# Tuning a nanobody against an isomerase

Target isomerase sequence: MPLITVDYTDRLAGTFDRRGFGLALNRLAVKLLDAKPAGCKTRFRRTEEAVVGADTETFALVAVKVEIFPGRSAEAKAALGEAVLAALPGYLGGEAGPVQATVQVEEFDHRAYRSAVLGG

Starting nanobody (VHH) sequence: ELQLVESGGGLVQAGGSLTVSCAASGFTVGINNVGWSRQAPGKERELVAAIDIFDEIKYADTVKGRFTISRDNAKNTLYLQMNSLKPEDTAMYYCAKIDNIPLQEFAYWGQGTQVTVSG

The predicted pose of the binder on its target:
């Protein structure tokens, strides 16, 4: 564990290296949160539209949510947010256009978490 | 506010050694792509050395084996140790925060520090 979700605006789909970014996100969680490699799970969701304030056309959005168990320091969570933002440009492609990006690190109740490998 | 402040440049004889440093503020050196570029008079700026957020290091072919990039996370400082200096290494050396190392896309540069190698 952690669970990572990346929402990104549809117009990025042709240039955004999501596989590469997902691998980088999982490596950052190992490096900065001491997460176990096999527990890091990243998924991508394509969103249709982006609205930023009153602007409906200028920006694509990338929103990264990292869900973890309690117990990491505020400093470790902040470092992960900074590192994710620093990594993202390398995966967007050279002509992505203006992108607004956010990273949110959230804790959740570990007592309500279960996981399994199915079919294998 | 991002700031990169280079220092340690100077005049050195060919075959000599010099270390330049870069104090960073507004971001954390240890978890960003960072590096050194240089620009000699009349030449294009070139990437000399870079270290990525996973501590993987790349050097320009012209400096491999002679230059070493490193960083001190406690001091938020990036270093370039330059050994076996040649007159061709004479340039303004810039510290940089890098968006994409292979494509040499830079987010921010410092003001530079001059390194002059006399023969």
């Amino acid at each position: 564990m952690p669970l990572i979700t990346v929402d990104y605006t549809d117009r990025l789909a042709g240039t955004f290296d999501r596989r590469g970014f997902g691998l980088a996100l999982n490596r950052l969680a190992v490096k900065l949160l001491d997460a176990k490699p096999a527990g890091c799970k990243t998924r991508f969701r394509r969103t249709e539209e982006a609205v930023v304030g009153a602007d409906t056309e200028t920006f694509a959005l990338v929103a990264v949510k990292v869900e973890i168990f309690p117990g990491r320091s505020a400093e470790a969570k902040a470092a992960l947010g900074e590192a994710v933002l620093a990594a993202l440009p390398g995966y967007l492609g050279g002509e992505a256009g203006p992108v607004q990006a956010t990273v949110q690190v959230e804790e959740f109740d570990h007592r309500a978490y279960r996981s399994a490998v199915l079919g294998g | 506010e991002l700031q990169l402040v280079e220092s340690g440049g100077g005049l050195v004889q060919a075959g000599g050694s010099l270390t330049v440093s870069c104090a960073a503020s507004g971001f954390t050196v240890g978890i960003n792509n960072v590096g050194w570029s240089r620009q000699a008079p009349g030449k294009e700026r070139e990437l000399v050395a870079a270290i990525d957020i996973f501590d993987e290091i790349k050097y320009a072919d012209t400096v491999k084996g002679r230059f070493t990039i490193s960083r001190d996370n406690a001091k938020n400082t990036l270093y370039l140790q330059m050994n076996s200096l040649k007159p061709e290494d004479t340039a303004m050396y810039y510290c940089a925060k890098i968006d994409n190392i292979p494509l040499q896309e830079f987010a921010y540069w410092g003001q530079g520090t001059q390194v002059t190698v006399s023969g």

The site was a mostly helical surface of alanines and leucines, bordered by charged residues. At the start, the nanobody's CDR1 loop sat around target E82, CDR2 met target R27, L28 and K31, and CDR3 reached target P89 and G90.

All structures and outcomes here are a model's predictions, plausible but unconfirmed by experiment. Numbering is sequential along each chain, without an antibody scheme, and residues belong to the nanobody unless marked as the target's. Each variant was built on and compared with the incumbent, the best design so far.

## 1. N33Y/F54K

The variant N33→Y/F54→K was predicted to bind far more weakly than the start, which remained the incumbent. F54 in CDR2 had rested against target A24, R27 and L28, while N33 in CDR1 grazed target A86. No reliable pose emerged, but lysine plausibly suited a greasy patch beside an arginine poorly.

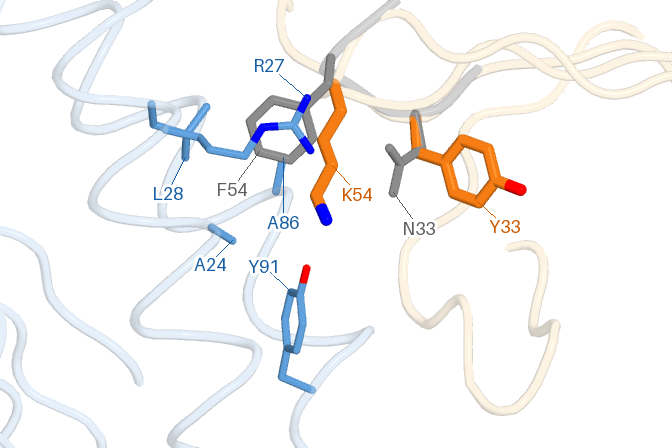
N33→Y/F54→K laid onto the earlier pose, with old side chains gray, new ones orange and target A24, R27, L28, A86 and Y91 blue. Only one of the repeated predictions is pictured each time, with dashes for its possible hydrogen bonds; a bond that most other predictions lack is treated as absent in the text.

## 2. I31V/I53V

Trimming two isoleucines, I31→V/I53→V, was expected to enhance affinity, and both changes were kept. V31 in CDR1 still touched target L32, E82 and A83, though no longer A79. V53 in CDR2 kept target L28, left target A87 and gained a backbone hydrogen bond to target K31. N33 also bonded to the backbone of target A86, suggesting that the loops had settled closer.

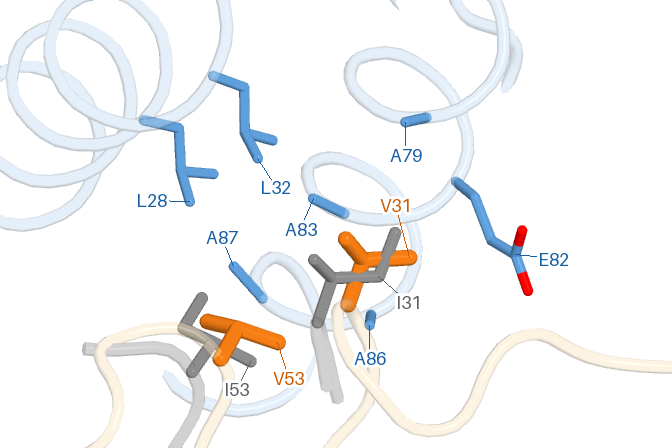
I31→V/I53→V with target L28, L32, A79, E82, A83 and A87.

## 3. N32Y/N33L

With N32→Y/N33→L in CDR1, the nanobody was predicted to bind more weakly, so the incumbent stood. Y32 preserved the hydrogen bond to target E82 and added packing there. Leucine, however, has no side-chain donor, and the bond from position 33 to target A86 disappeared, along with V53's bond to target K31.

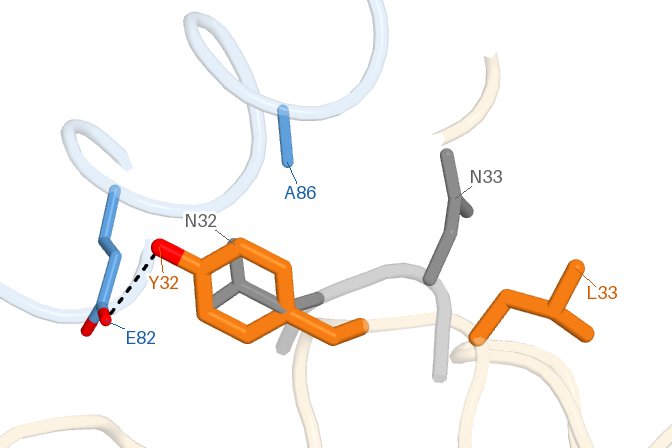
N32→Y/N33→L beside target E82 and A86.

## 4. N33G/D99R

N33→G/D99→R was expected to reduce affinity and was dropped. Glycine gave up the hydrogen bond to target A86 and may have loosened CDR1. Position 99 in CDR3 only skimmed the surface near target P89 with either charge, so its share of the loss was unclear.

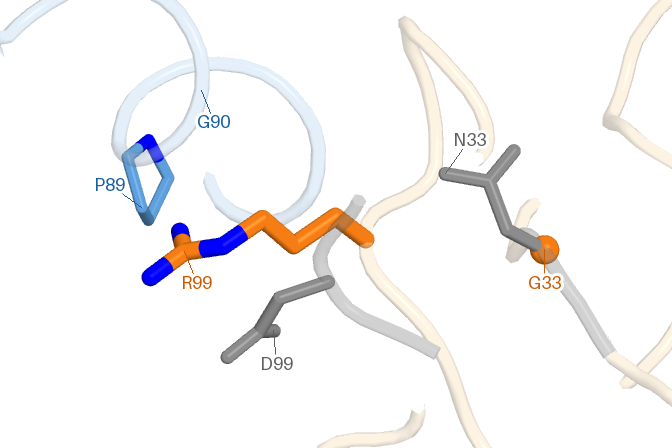
N33→G/D99→R near target P89 and G90, with the old nanobody laid onto the new pose.

## 5. T28R/E105R

Introducing two arginines, T28→R/E105→R, gave a variant predicted to bind more tightly, and it became the incumbent. T28 in CDR1 had hydrogen-bonded to target E82. R28 kept the backbone bond, formed salt bridges with target E75 and E82, and lay across target A78 and A79. That stretch suited a long aliphatic stem with a positive tip.

In CDR3, R105 bonded to the backbone of target G94, whereas E105 had made no lasting contact. Either arginine could have contributed.

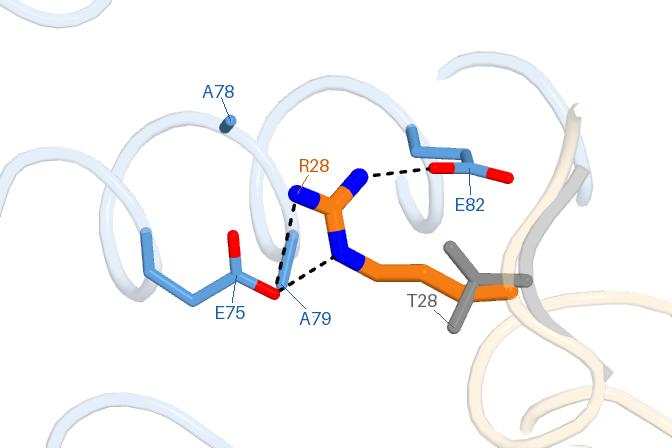
T28→R with target E75, A78, A79 and E82.

## 6. R28Y/N33S

The pair R28→Y/N33→S was expected to reduce affinity sharply and was discarded. Its placement on the target was too uncertain to read contacts from. Tyrosine could not have replaced the salt bridges to target E75 and E82, and serine may have been too short to reach target A86.

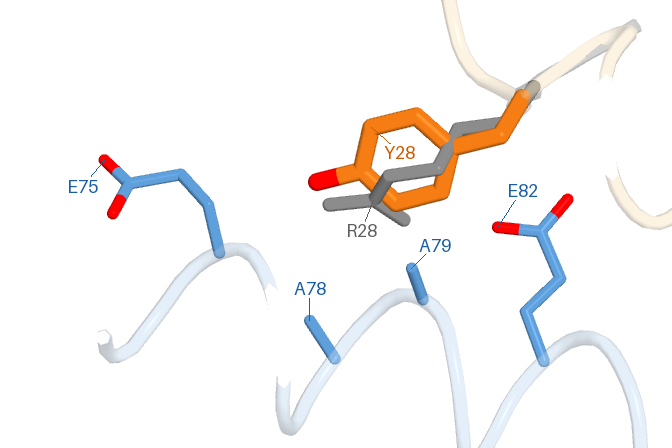
R28→Y shown against target E75, A78, A79 and E82.

## 7. R28T/N33D

Carrying R28→T/N33→D, the nanobody was predicted to bind much more weakly, and neither change survived. Threonine still hydrogen-bonded to target E82 but lost the salt bridges and alanine packing. Aspartate, lacking asparagine's amide donor, lost the bond to target A86. Some contacts of V53 and F54 went too, so the disturbance seemed to extend into CDR2.

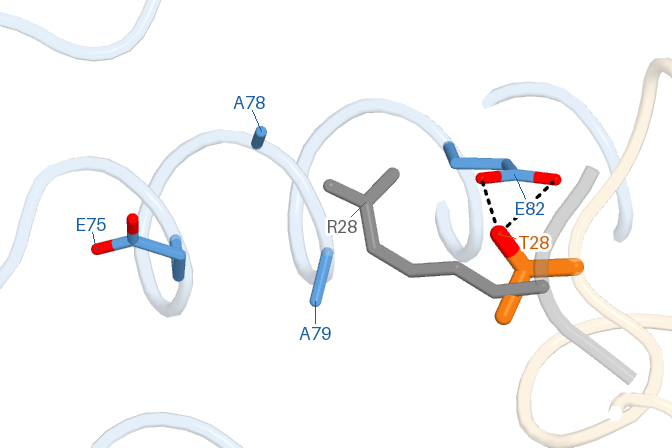
R28→T alongside target E75, A78, A79 and E82.

## 8. F27L/D55E

F27→L/D55→E left predicted affinity about the same, and the incumbent stayed. Position 27 in CDR1 only brushed target E82 either way. In CDR2, the longer E55 lost the salt bridge to target K31. The hydrogen bonds from N33 and V53 also vanished, while V53 gained packing against target K31. The contacts did not explain the even result, which cautioned against calling any of those bonds essential.

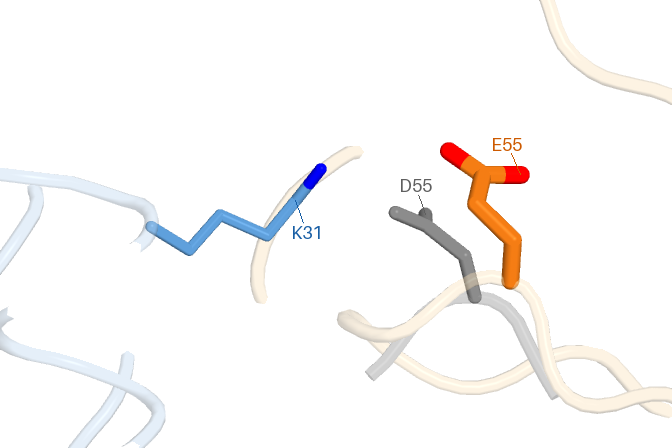
D55→E next to target K31.

## 9. D99E/F106Y

Two conservative CDR3 changes, D99→E/F106→Y, were expected to enhance affinity, and both were carried forward. E99 rested against target P89, which D99 had only grazed, and V53 gained contact with target A86. Position 106 made no lasting contact before or after. Glutamate's extra methylene offered a plausible explanation, although the changes were never tested separately.

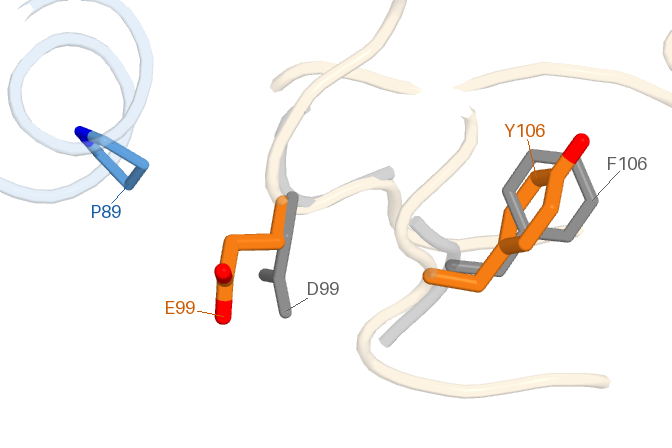
D99→E/F106→Y with target P89.

## 10. G30E/V53Y

The G30→E/V53→Y variant was predicted to bind about as tightly as the incumbent and was not adopted. E30 in CDR1 found no steady partner, where glycine had skimmed target K31. Y53 traded the backbone bond to target K31 and contact with target A83 for contact with target L28 and a hydrogen bond to target Y91. There was apparently room for a ring, with gains and losses roughly cancelling.

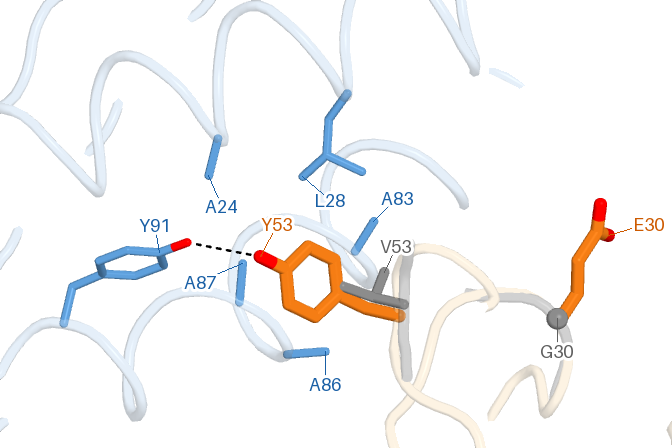
G30→E/V53→Y with target L28, A83, A86, A87 and Y91.

## 11. F27M/N100S

After F27→M/N100→S, binding was predicted to be weaker, so the incumbent held. M27 brushed target E82 just as phenylalanine had. In CDR3, S100 lost asparagine's light touch on target P89 and G90, and V53 slipped off target A86. These small differences explained the outcome only partly.

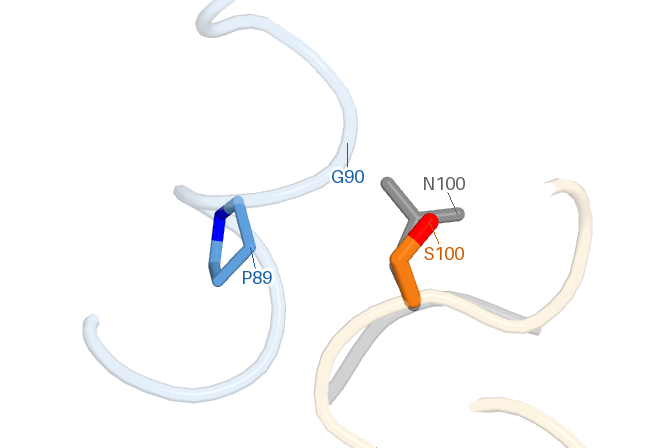
N100→S near target P89 and G90.

## 12. V53A/D55Y

In CDR2, V53→A/D55→Y was expected to reduce affinity greatly and was rejected. A53 kept the backbone bond to target K31 but no longer covered target A83, A86 and A87. Y55 leaned on target K31 without a salt bridge, and N33 lost its hydrogen bond. Variant 8 had tolerated losing both of those polar contacts, so the missing packing or tyrosine's bulk seemed the likelier cause.

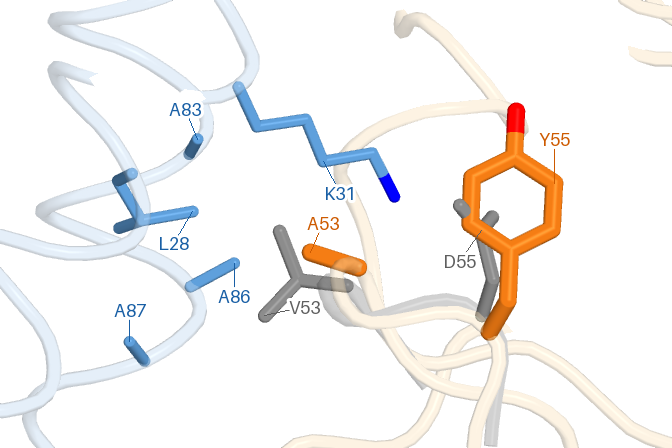
V53→A/D55→Y among target L28, K31, A83, A86 and A87.

## 13. F54N/E56R

Another CDR2 pair, F54→N/E56→R, was predicted to bind more weakly and was set aside. Asparagine made only glancing contact with target A24, R27 and L28, which the phenyl ring had covered. R56 lost the salt bridge to target R27 and found no replacement. Both reduced hydrophobic burial and the reversed charge could have mattered.

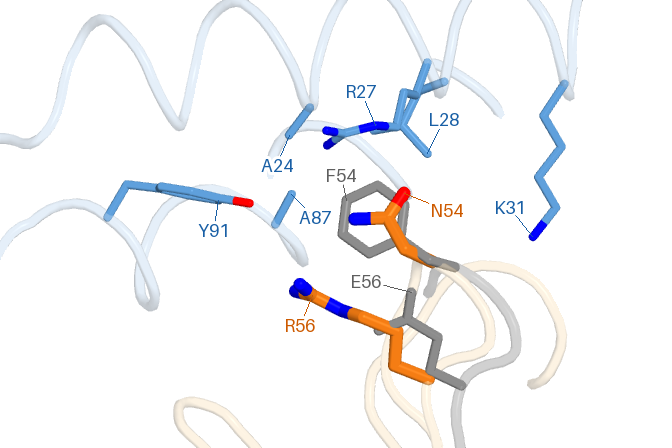
F54→N/E56→R with target A24, R27, L28 and Y91.

## 14. N32Y/N33L

Repeated on the newer incumbent, N32→Y/N33→L was expected to reduce affinity steeply and was again dropped. As before, Y32 held target E82 while L33 lost the bond to target A86. V53 lost its backbone bond and, this time, its packing against target A83 and A86. The newer interface perhaps had more to lose.

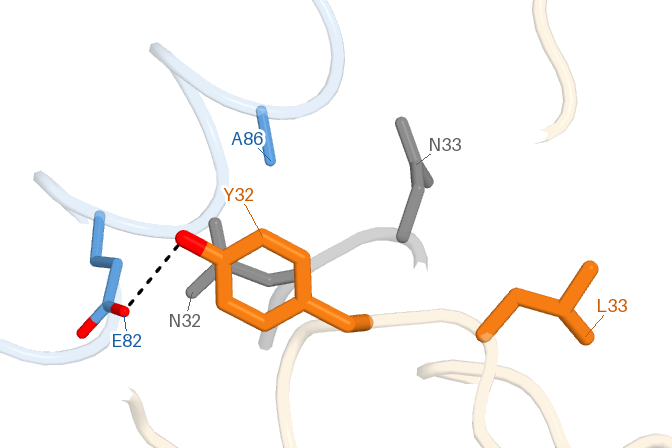
N32→Y/N33→L with target E82 and A86.

## 15. R28T/E99Y

The combination R28→T/E99→Y was predicted to bind more weakly, leaving the incumbent in place. Y99 lay against target P89 as glutamate had, whereas T28 again gave up the salt bridges and alanine contacts, making it the likelier cause. The drop was milder than in variant 7, hinting that N33→D had carried its own cost, though the backgrounds differed.

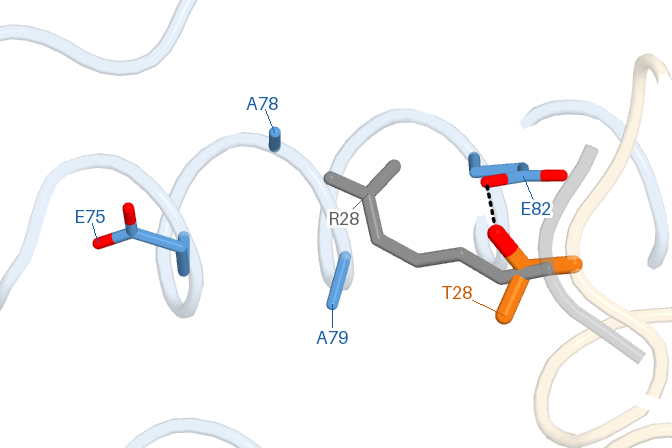
R28→T beside target E75, A78, A79 and E82.

## 16. R28S/F54W

R28→S/F54→W was expected to reduce affinity by a wide margin and was not kept. No dependable pose was obtained. Serine lacked the reach and charge to bridge target E75 and E82, and tryptophan may have crowded the patch at target A24, R27 and L28, but their effects could not be separated.

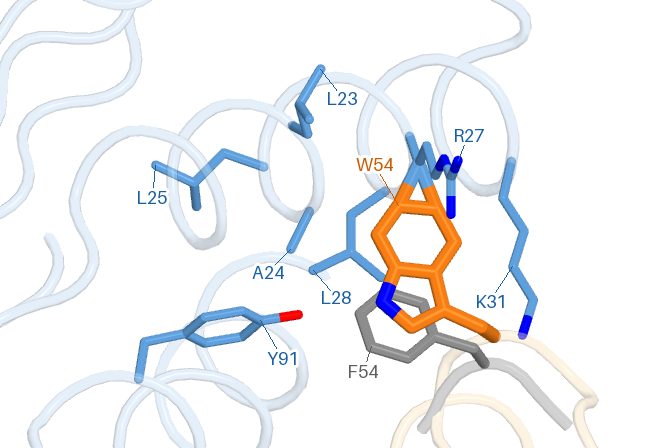
F54→W with target A24, R27, L28, K31 and Y91.

## The best design and what the target favored

Variant 9 was the best overall and was predicted to bind far more tightly than the start, with a confidently modelled interface. It carried T28→R/I31→V/I53→V/D99→E/E105→R/F106→Y.

Final sequence: ELQLVESGGGLVQAGGSLTVSCAASGFRVGVNNVGWSRQAPGKERELVAAIDVFDEIKYADTVKGRFTISRDNAKNTLYLQMNSLKPEDTAMYYCAKIENIPLQRYAYWGQGTQVTVSG

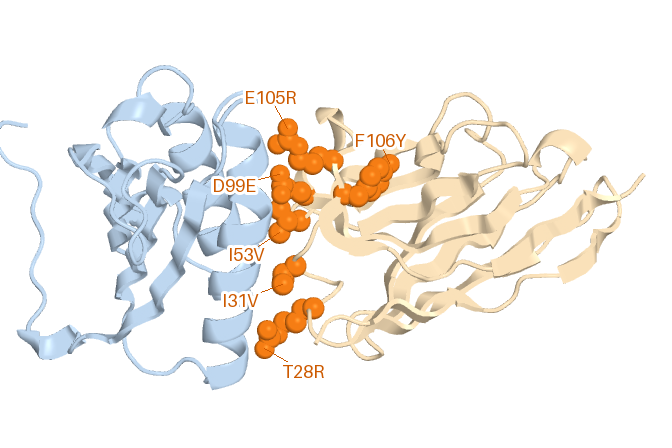
The whole final complex, with the target pale blue, the nanobody pale orange and side chains that differ from the start as orange spheres.

In CDR1, the predictions favored arginine at 28 to span target E75 and E82, a compact hydrophobe at 31, and asparagines at 32 and 33, bonded to target E82 and the backbone of target A86. In CDR2, they favored enough side chain at 53 to cover the target's alanines (valine, with tyrosine tolerated) and phenylalanine at 54. Acids at 55 and 56 faced target K31 and R27. In CDR3, the preferred design placed glutamate at 99 against target P89 and arginine at 105 by the backbone of target G94.

The changes to avoid were replacing R28, N33 or F54, since every variant that did so was predicted to bind more weakly. Alanine at 53, tyrosine at 55, arginine at 56 and serine at 100 were suspect on thinner evidence. Because all changes came in pairs, each single-position preference remained an inference.